# Editing a minibinder against a 4Fe-4S dicluster protein

The target is a 4Fe-4S dicluster domain-containing protein from an Anaerolineae bacterium: MPLKFKNKLCTGCHLCELICSVSHFDEFAPTRARVRVSNHPLEGKSEVMACFSCPDAPCIAACPQNSISRAGPRQPLFIDPEKCDGCGGDPACVPACPYGAMYFDTVTQYALACDLCGGDPQCVKYCHPGAISFDNGKPPSAEAASPATDSPAKESER

The starting design is a helical minibinder of 84 residues: QDEAINEIFSRAIRNAESEEDRNMLEEKREIEKKRYKAMYERDYIGILEAYRELYNLLKLYPRGKVAKYAYKLYEGEFKELLQQ

Folding the sequences together gives this model.
Amino acid sequence: MPLKFKNKLCTGCHLCELICSVSHFDEFAPTRARVRVSNHPLEGKSEVMACFSCPDAPCIAACPQNSISRAGPRQPLFIDPEKCDGCGGDPACVPACPYGAMYFDTVTQYALACDLCGGDPQCVKYCHPGAISFDNGKPPSAEAASPATDSPAKESER
Amino acid sequence: QDEAINEIFSRAIRNAESEEDRNMLEEKREIEKKRYKAMYERDYIGILEAYRELYNLLKLYPRGKVAKYAYKLYEGEFKELLQQ
């Protein structure tokens, strides 16, 4: 369900960052992307990373406003703009992510993480080498639109 | 590939706030095609040339919103390749 990364296939082209910003903000603003590429061309090394809904999700526990949730394990994070107050410009969720995949957007003053573009990740469509992939498996049942996001088991808040 | 680059840049150009940003994006689009091809083919000379063209393009638009974003995106690579 989450994005998968095969860094040895990454060519470092930066297209994923561009399409991510265009898809979410309708502008060329790659520093506001929810995916990041790091290139070391002299070493022939490129790396790509975005939030992949890690098992522990320490960002959820770190948020003082309980604005971060997910529908279940390995489902994309949802950051509620009605709850996120930006932590005065120093969001607790950003340093809580051990993968550096949580970002703070200085324009909106909210935290950003990959949301899979609502189930149709644009970065995957434009990654011709296949360094970013998405398992397009169907939910296990029709209840995949399930109410897990309103479940009290995680944070007692939704 | 060139079709993906054209599509992404068409969306960005359509929504650009100024004619200066649109013109910069049109030039950047063509440089990105060269860069992508050079990186895919592992053409080191082509990679260096494309990054130099990109750096020079960004210097022509130092106050442009698009140029500021693009410079931050490539800053590390400029340092690695152009400070050899």
């Amino acid at each position: 369900m989450p994005l998968k990364f095969k860094n040895k296939l990454c060519t470092g082209c930066h297209l994923c960052e561009l399409i991510c910003s265009v898809s979410h903000f309708d502008e060329f603003a790659p520093t506001r992307a929810r995916v990041r590429v790091s290139n070391h061309p002299l070493e022939g090394k490129s790396e790509v990373m975005a939030c992949f809904s890690c098992p522990d999700a320490p960002c959820i526990a770190a948020c003082p406003q309980n604005s971060i949730s997910r529908a279940g394990p390995r489902q994309p994070l949802f950051i509620d703009p009605e709850k996120c107050d930006g932590c005065g410009g120093d969001p607790a969720c950003v340093p809580a992510c051990p993968y550096g995949a949580m970002y703070f957007d200085t324009v909106t003053q909210y935290a950003l993480a990959c949301d899979l573009c609502g189930g149709d990740p644009q970065c995957v469509k434009y990654c011709h080498p296949g360094a970013i992939s998405f398992d397009n498996g169907k939910p296990p049942s029709a209840e995949a639109a399930s109410p897990a996001t309103d479940s009290p088991a995680k944070e007692s808040e939704r | 590939q060139d079709e993906a680059i054209n599509e992404i840049f068409s969306r960005a150009i359509r929504n650009a706030e100024s004619e200066e940003d649109r013109n910069m994006l049109e030039e950047k689009r063509e440089i990105e095609k060269k860069r992508y091809k050079a990186m895919y083919e592992r053409d080191y000379i082509g990679i260096l040339e494309a990054y130099r063209e990109l750096y020079n393009l960004l210097k022509l638009y130092p106050r442009g919103k698009v140029a500021k974003y693009a410079y931050k995106l490539y800053e590390g690579e400029f340092k690695e390749l152009l400070q050899q």

Binder helix 1 lies across a hydrophobic patch formed by target Leu15, Leu18, Ile19 and Tyr126. Helices 2 and 4 flank target Phe28, and helix 4 continues past target His14 toward target Asn39, Pro41 and Leu42.

All structures and binding changes here are computed by a model that judges predicted interfaces, not measured. Each candidate is made from, and compared with, the best design so far, called the parent sequence.

## Around the target's Phe28 and Cys13 loops

What does V66A do in helix 4?

Predicted binding is much stronger, and the edit enters the parent sequence. Binder residue 66 touches target Phe28 as either valine or alanine. Elsewhere, binder Met39 gains contact with target Thr11, while binder Lys72 leaves target Thr31. Alanine favors helices and takes up less room, so it may let the binder settle better around the aromatic ring.

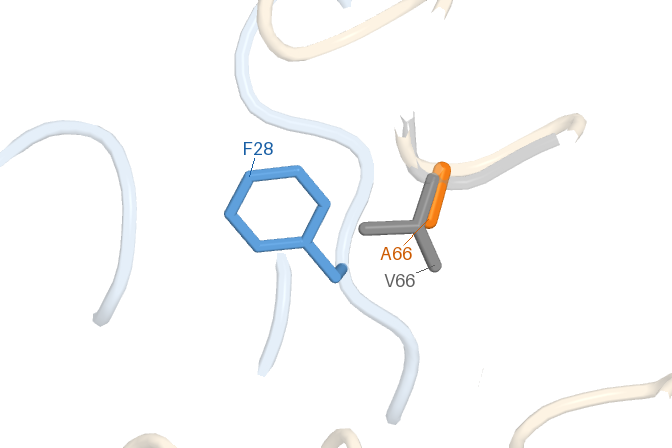
V66A beside target Phe28, with the old side chain gray, the new one orange and the target blue. In every panel, a dashed line is a polar contact in that particular model; the text goes by what most predictions agree on, which may be fewer bonds.

How do N15K, Y69E, E77T and E80F fare together?

This candidate scores far below the parent sequence and is dropped. The binder sits differently, and none of the edited residues holds a consistent contact. The losses include hydrogen bonds from binder Asn15 to the backbone of target Asp26, and from binder Glu77 to target His14 and Asn39. No edit can be blamed individually.

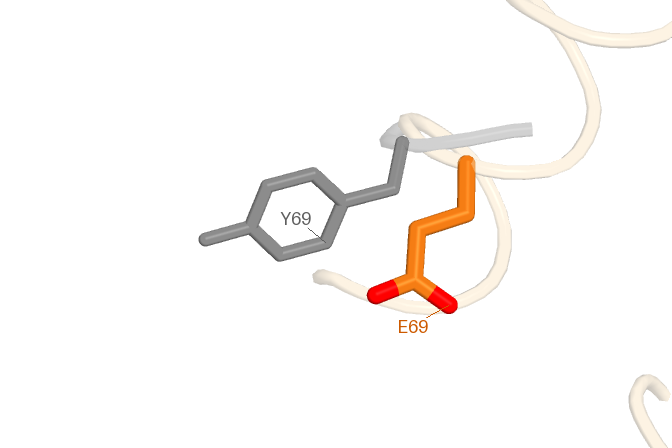
Y69E, with the old binder overlaid on the new pose and no target residue near enough to draw.

What follows from A70I?

The edit is predicted to weaken binding and is not kept. Binder Ile70 touches target Phe28 as alanine does, but binder Glu77 no longer packs against target His14. The branched side chain may crowd the ring and nudge helix 4.

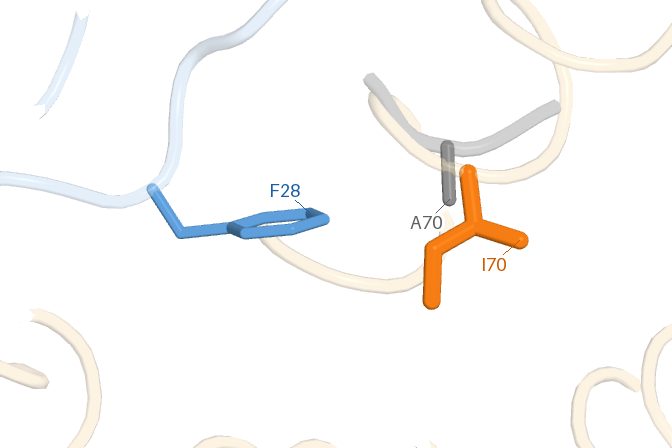
A70I next to target Phe28.

What happens with E32Q in helix 2?

The candidate is a far poorer predicted binder, so the parent sequence stands. Binder Glu32 only grazes target Cys13, yet with glutamine the model cannot place the binder reliably. That faint contact does not explain the result. The negative charge might instead support the binder's own fold.

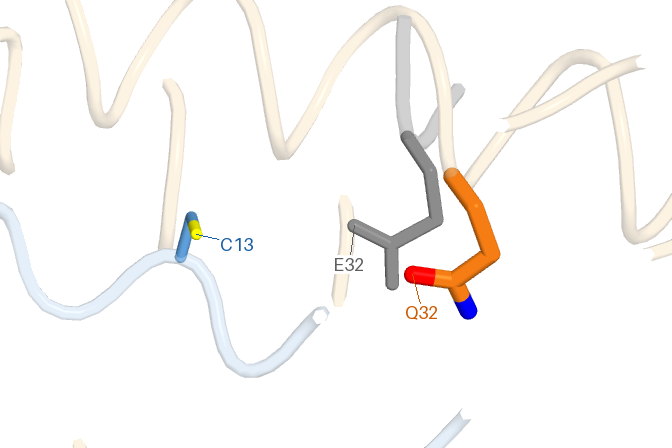
E32Q near target Cys13, with the candidate overlaid on the parent sequence's pose.

## The rim at target His128, and along binder helix 4

What comes of combining A4M, M24F, Y44H and Y55M?

Predicted binding is stronger, and all four edits carry forward. Binder Ala4 touches target Tyr126, whereas the longer Met4 also reaches target His128, to which binder Gln1 now hydrogen-bonds. Binder His44 brushes target Leu42, and binder positions 24 and 55 have no lasting contact before or after. Better coverage of the rim is a plausible cause, though no edit is isolated.

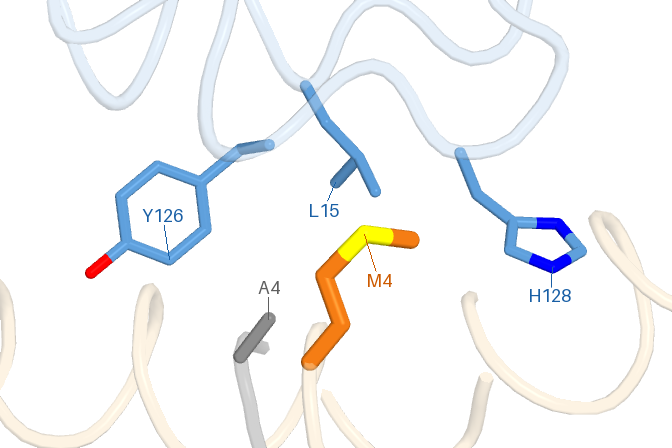
A4M with target Leu15, Tyr126 and His128.

Where do N15L, Y51F, A66G and E77A leave the design?

It scores far below the parent sequence, and the edits are discarded. Binder Leu15 and Phe51 gain packing, but the hydrogen bonds from binder Asn15 and Glu77 disappear, and binder Gly66 hardly reaches target Phe28. Lost polar contacts or a helix loosened by glycine could each outweigh the new packing.

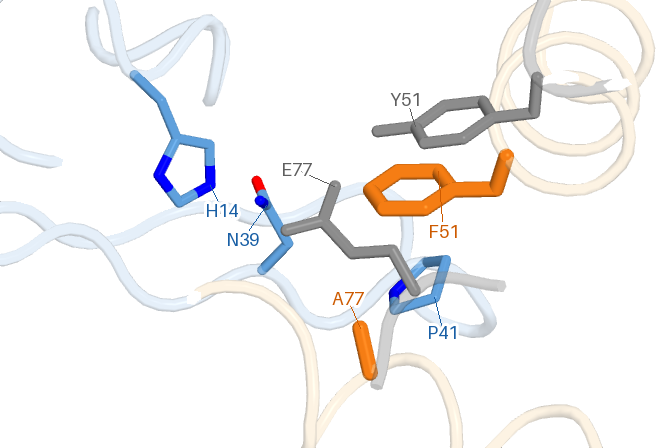
E77A and Y51F with target His14, Asn39 and Pro41.

How does the larger ring of Y69W compare?

Predicted binding is weaker, so binder Tyr69 stays. Both rings lie along the target loop from Phe28 to Arg32, and binder Ala12 gains contact with target Phe28. These contacts offer no clear reason for the decline.

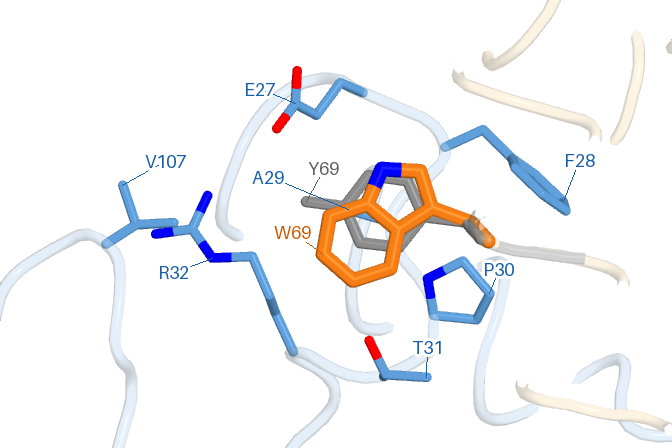
Y69W with target Glu27 through Arg32 and Val107.

What does Q1P do at the binder's tip?

Predicted binding is about the same, and the parent sequence is retained. Binder Gln1 rests against target His128 and hydrogen-bonds to it, while proline does neither. Contacts from a presumably mobile chain end seem to be worth little here.

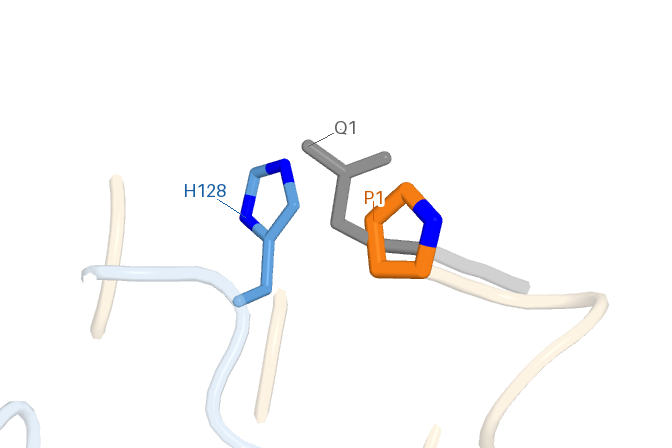
Q1P beside target His128.

And R63K, in the loop before helix 4?

The candidate scores roughly level with the parent sequence and is not adopted. Neither arginine nor lysine engages the target consistently, and the positive charge is preserved, which probably explains the tie.

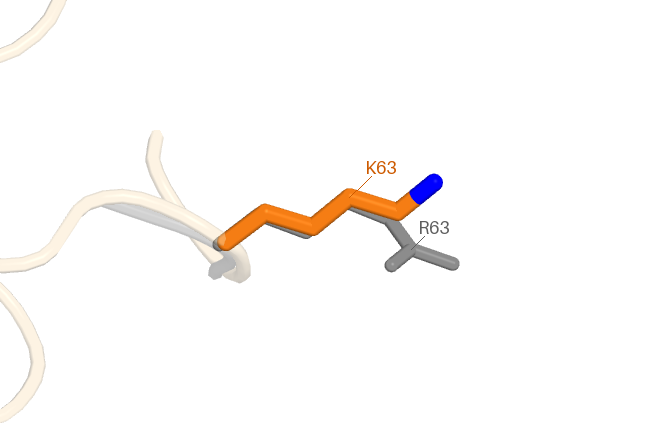
R63K, with no target residue close enough to show.

## The target's hydrophobic patch and neighboring Phe28

What is the effect of I8Q in helix 1?

It is predicted to weaken binding greatly and is rejected. Binder Ile8 nestles among target Leu15, Leu18 and Tyr126, while the glutamine version has no dependable placement. Burying a polar amide among these side chains likely costs hydrogen bonds to water with little in return.

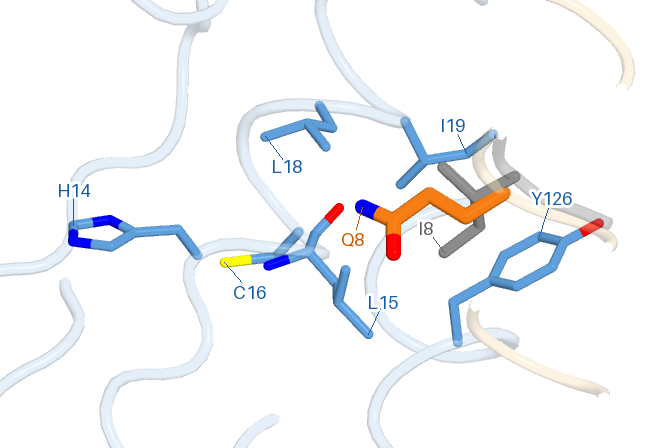
I8Q overlaid on the parent sequence's pose, among target residues including Leu15, Leu18, Ile19 and Tyr126.

How does K28M fare in helix 2?

The candidate is a better predicted binder and becomes the parent sequence. Both side chains touch target Phe28, but methionine offers similar reach without a charge, which probably suits the ring. Binder Phe9 and Ala12 now meet that ring too, and binder Tyr40 reaches target His128. Some contacts lapse, including the hydrogen bond from binder Arg35 to the backbone of target Gly12.

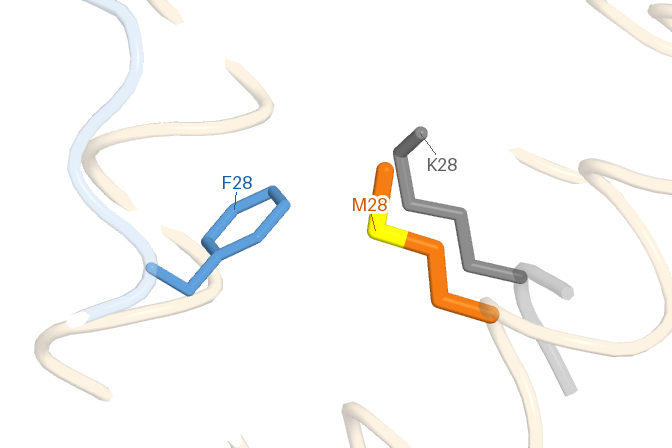
K28M against target Phe28.

What about F9I, R11Y, R35L and Y74N together?

Predicted binding is far weaker, and none is kept. In the parent sequence, binder Phe9 touches target Leu18 and Phe28, binder Arg11 meets target Val22, and binder Tyr74 meets target His14. Binder Arg35 hydrogen-bonds to the backbone of target Cys13. The candidate's placement is too uncertain to show which of these matters most.

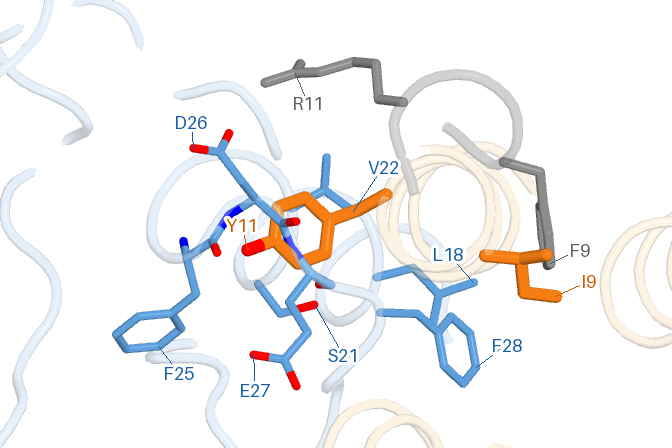
R11Y and F9I overlaid on the parent sequence's pose, near target residues including Leu18, Val22 and Phe28.

What does A70D do?

It scores far below the parent sequence, so binder Ala70 remains. Aspartate touches target Thr31 instead of target Phe28, and the salt bridge to target Glu27 passes from binder Lys65 to binder Lys68. Taken with A70I, this suggests that the position needs a side chain that is both small and nonpolar.

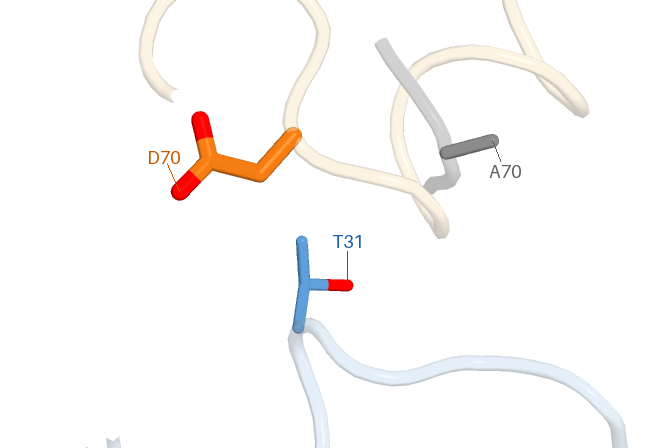
A70D with target Thr31, the old binder overlaid on the new pose.

## Target His14 and the stretch from Asn39 to Leu42

How does the design respond to E7R, Y69E, Y74L and E80R?

Predicted binding is essentially unchanged, and the parent sequence stays. Binder Arg7 lacks the glutamate's hydrogen bond to target Tyr126, and binder Leu74 only skims target His14. However, binder Glu69 hydrogen-bonds to target Thr31, and binder Arg80 to the backbone of target Asn39. Gains may offset losses. Y69E, earlier part of a much poorer predicted binder, is tolerated in this company.

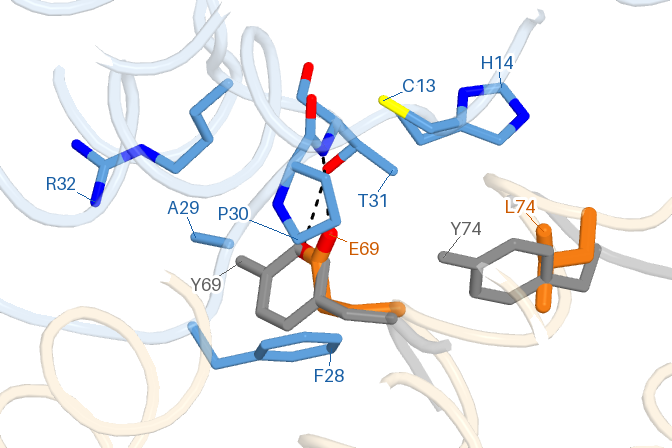
Y69E and Y74L with target Cys13, His14 and Phe28 through Arg32.

What does H44F change in helix 3?

The candidate scores about even with the parent sequence and is not carried forward. Binder Phe44 rests on target Leu42, where histidine has no consistent contact, but binder Tyr40 loses touch with target His128. An added hydrophobic contact at the edge need not bring a net predicted gain.

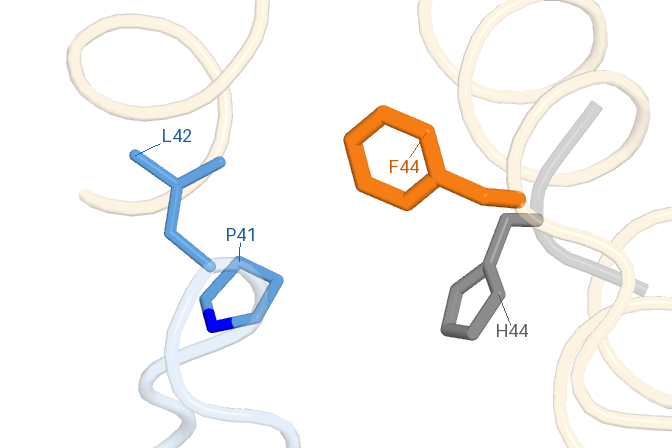
H44F near target Pro41 and Leu42.

What results from I8M, E32H, E77P and E80L?

The set is predicted to weaken binding sharply and is dropped. Binder Met8 keeps the isoleucine's contacts, and binder His32 reaches target Leu15. Binder Pro77 loses the hydrogen bonds to target His14 and Asn39, and binder Leu80 lets go of target His40 and Leu42. Proline may also distort helix 4, but the causes cannot be separated.

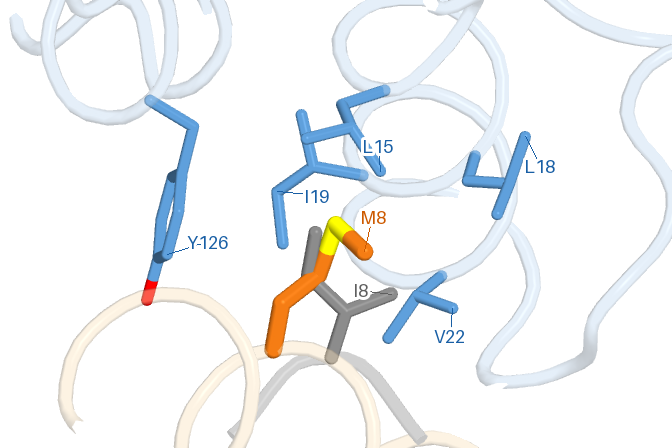
I8M with target Leu15, Leu18, Ile19, Val22 and Tyr126.

## The whole interface

The best design carries A4M, M24F, K28M, Y44H, Y55M and V66A. Its predicted binding is far stronger than the starting design's, and its interface is modelled with confidence.

Its sequence is: QDEMINEIFSRAIRNAESEEDRNFLEEMREIEKKRYKAMYERDHIGILEAYRELMNLLKLYPRGKAAKYAYKLYEGEFKELLQQ

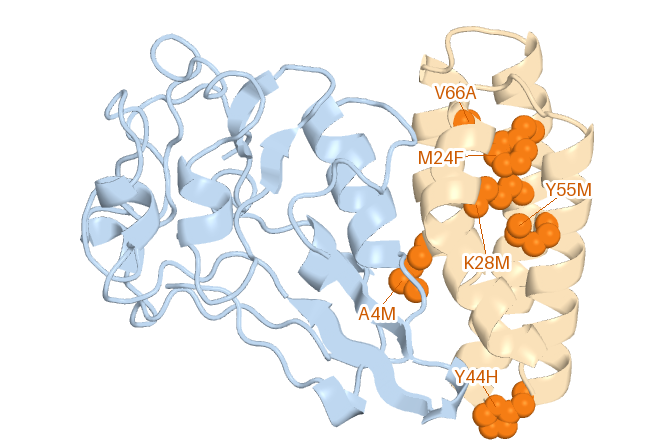
The final complex, with the target pale blue, the binder pale orange and side chains that differ from the start as orange spheres.

What does this target want from a binder?

The predictions favor an uncrowded, nonpolar pocket around target Phe28, with methionine at binder position 28 and alanine at binder positions 66 and 70. On the target's hydrophobic patch they favor binder Ile8 over a polar replacement, with binder Met4, Ile5 and Phe9 packed alongside.

Around these areas, the best design keeps binder Tyr69 along the target's Phe28 loop, binder Arg35 bonded to the backbone of target Cys13, and binder Glu77 bonded to target His14 and Asn39. Every candidate replacing binder Arg35 or Glu77 scores far lower, although always with other edits present.

The predictions disfavor bulk or negative charge at binder position 70, tryptophan at 69, and glutamine at 8 or 32, even though binder Glu32 scarcely meets the target.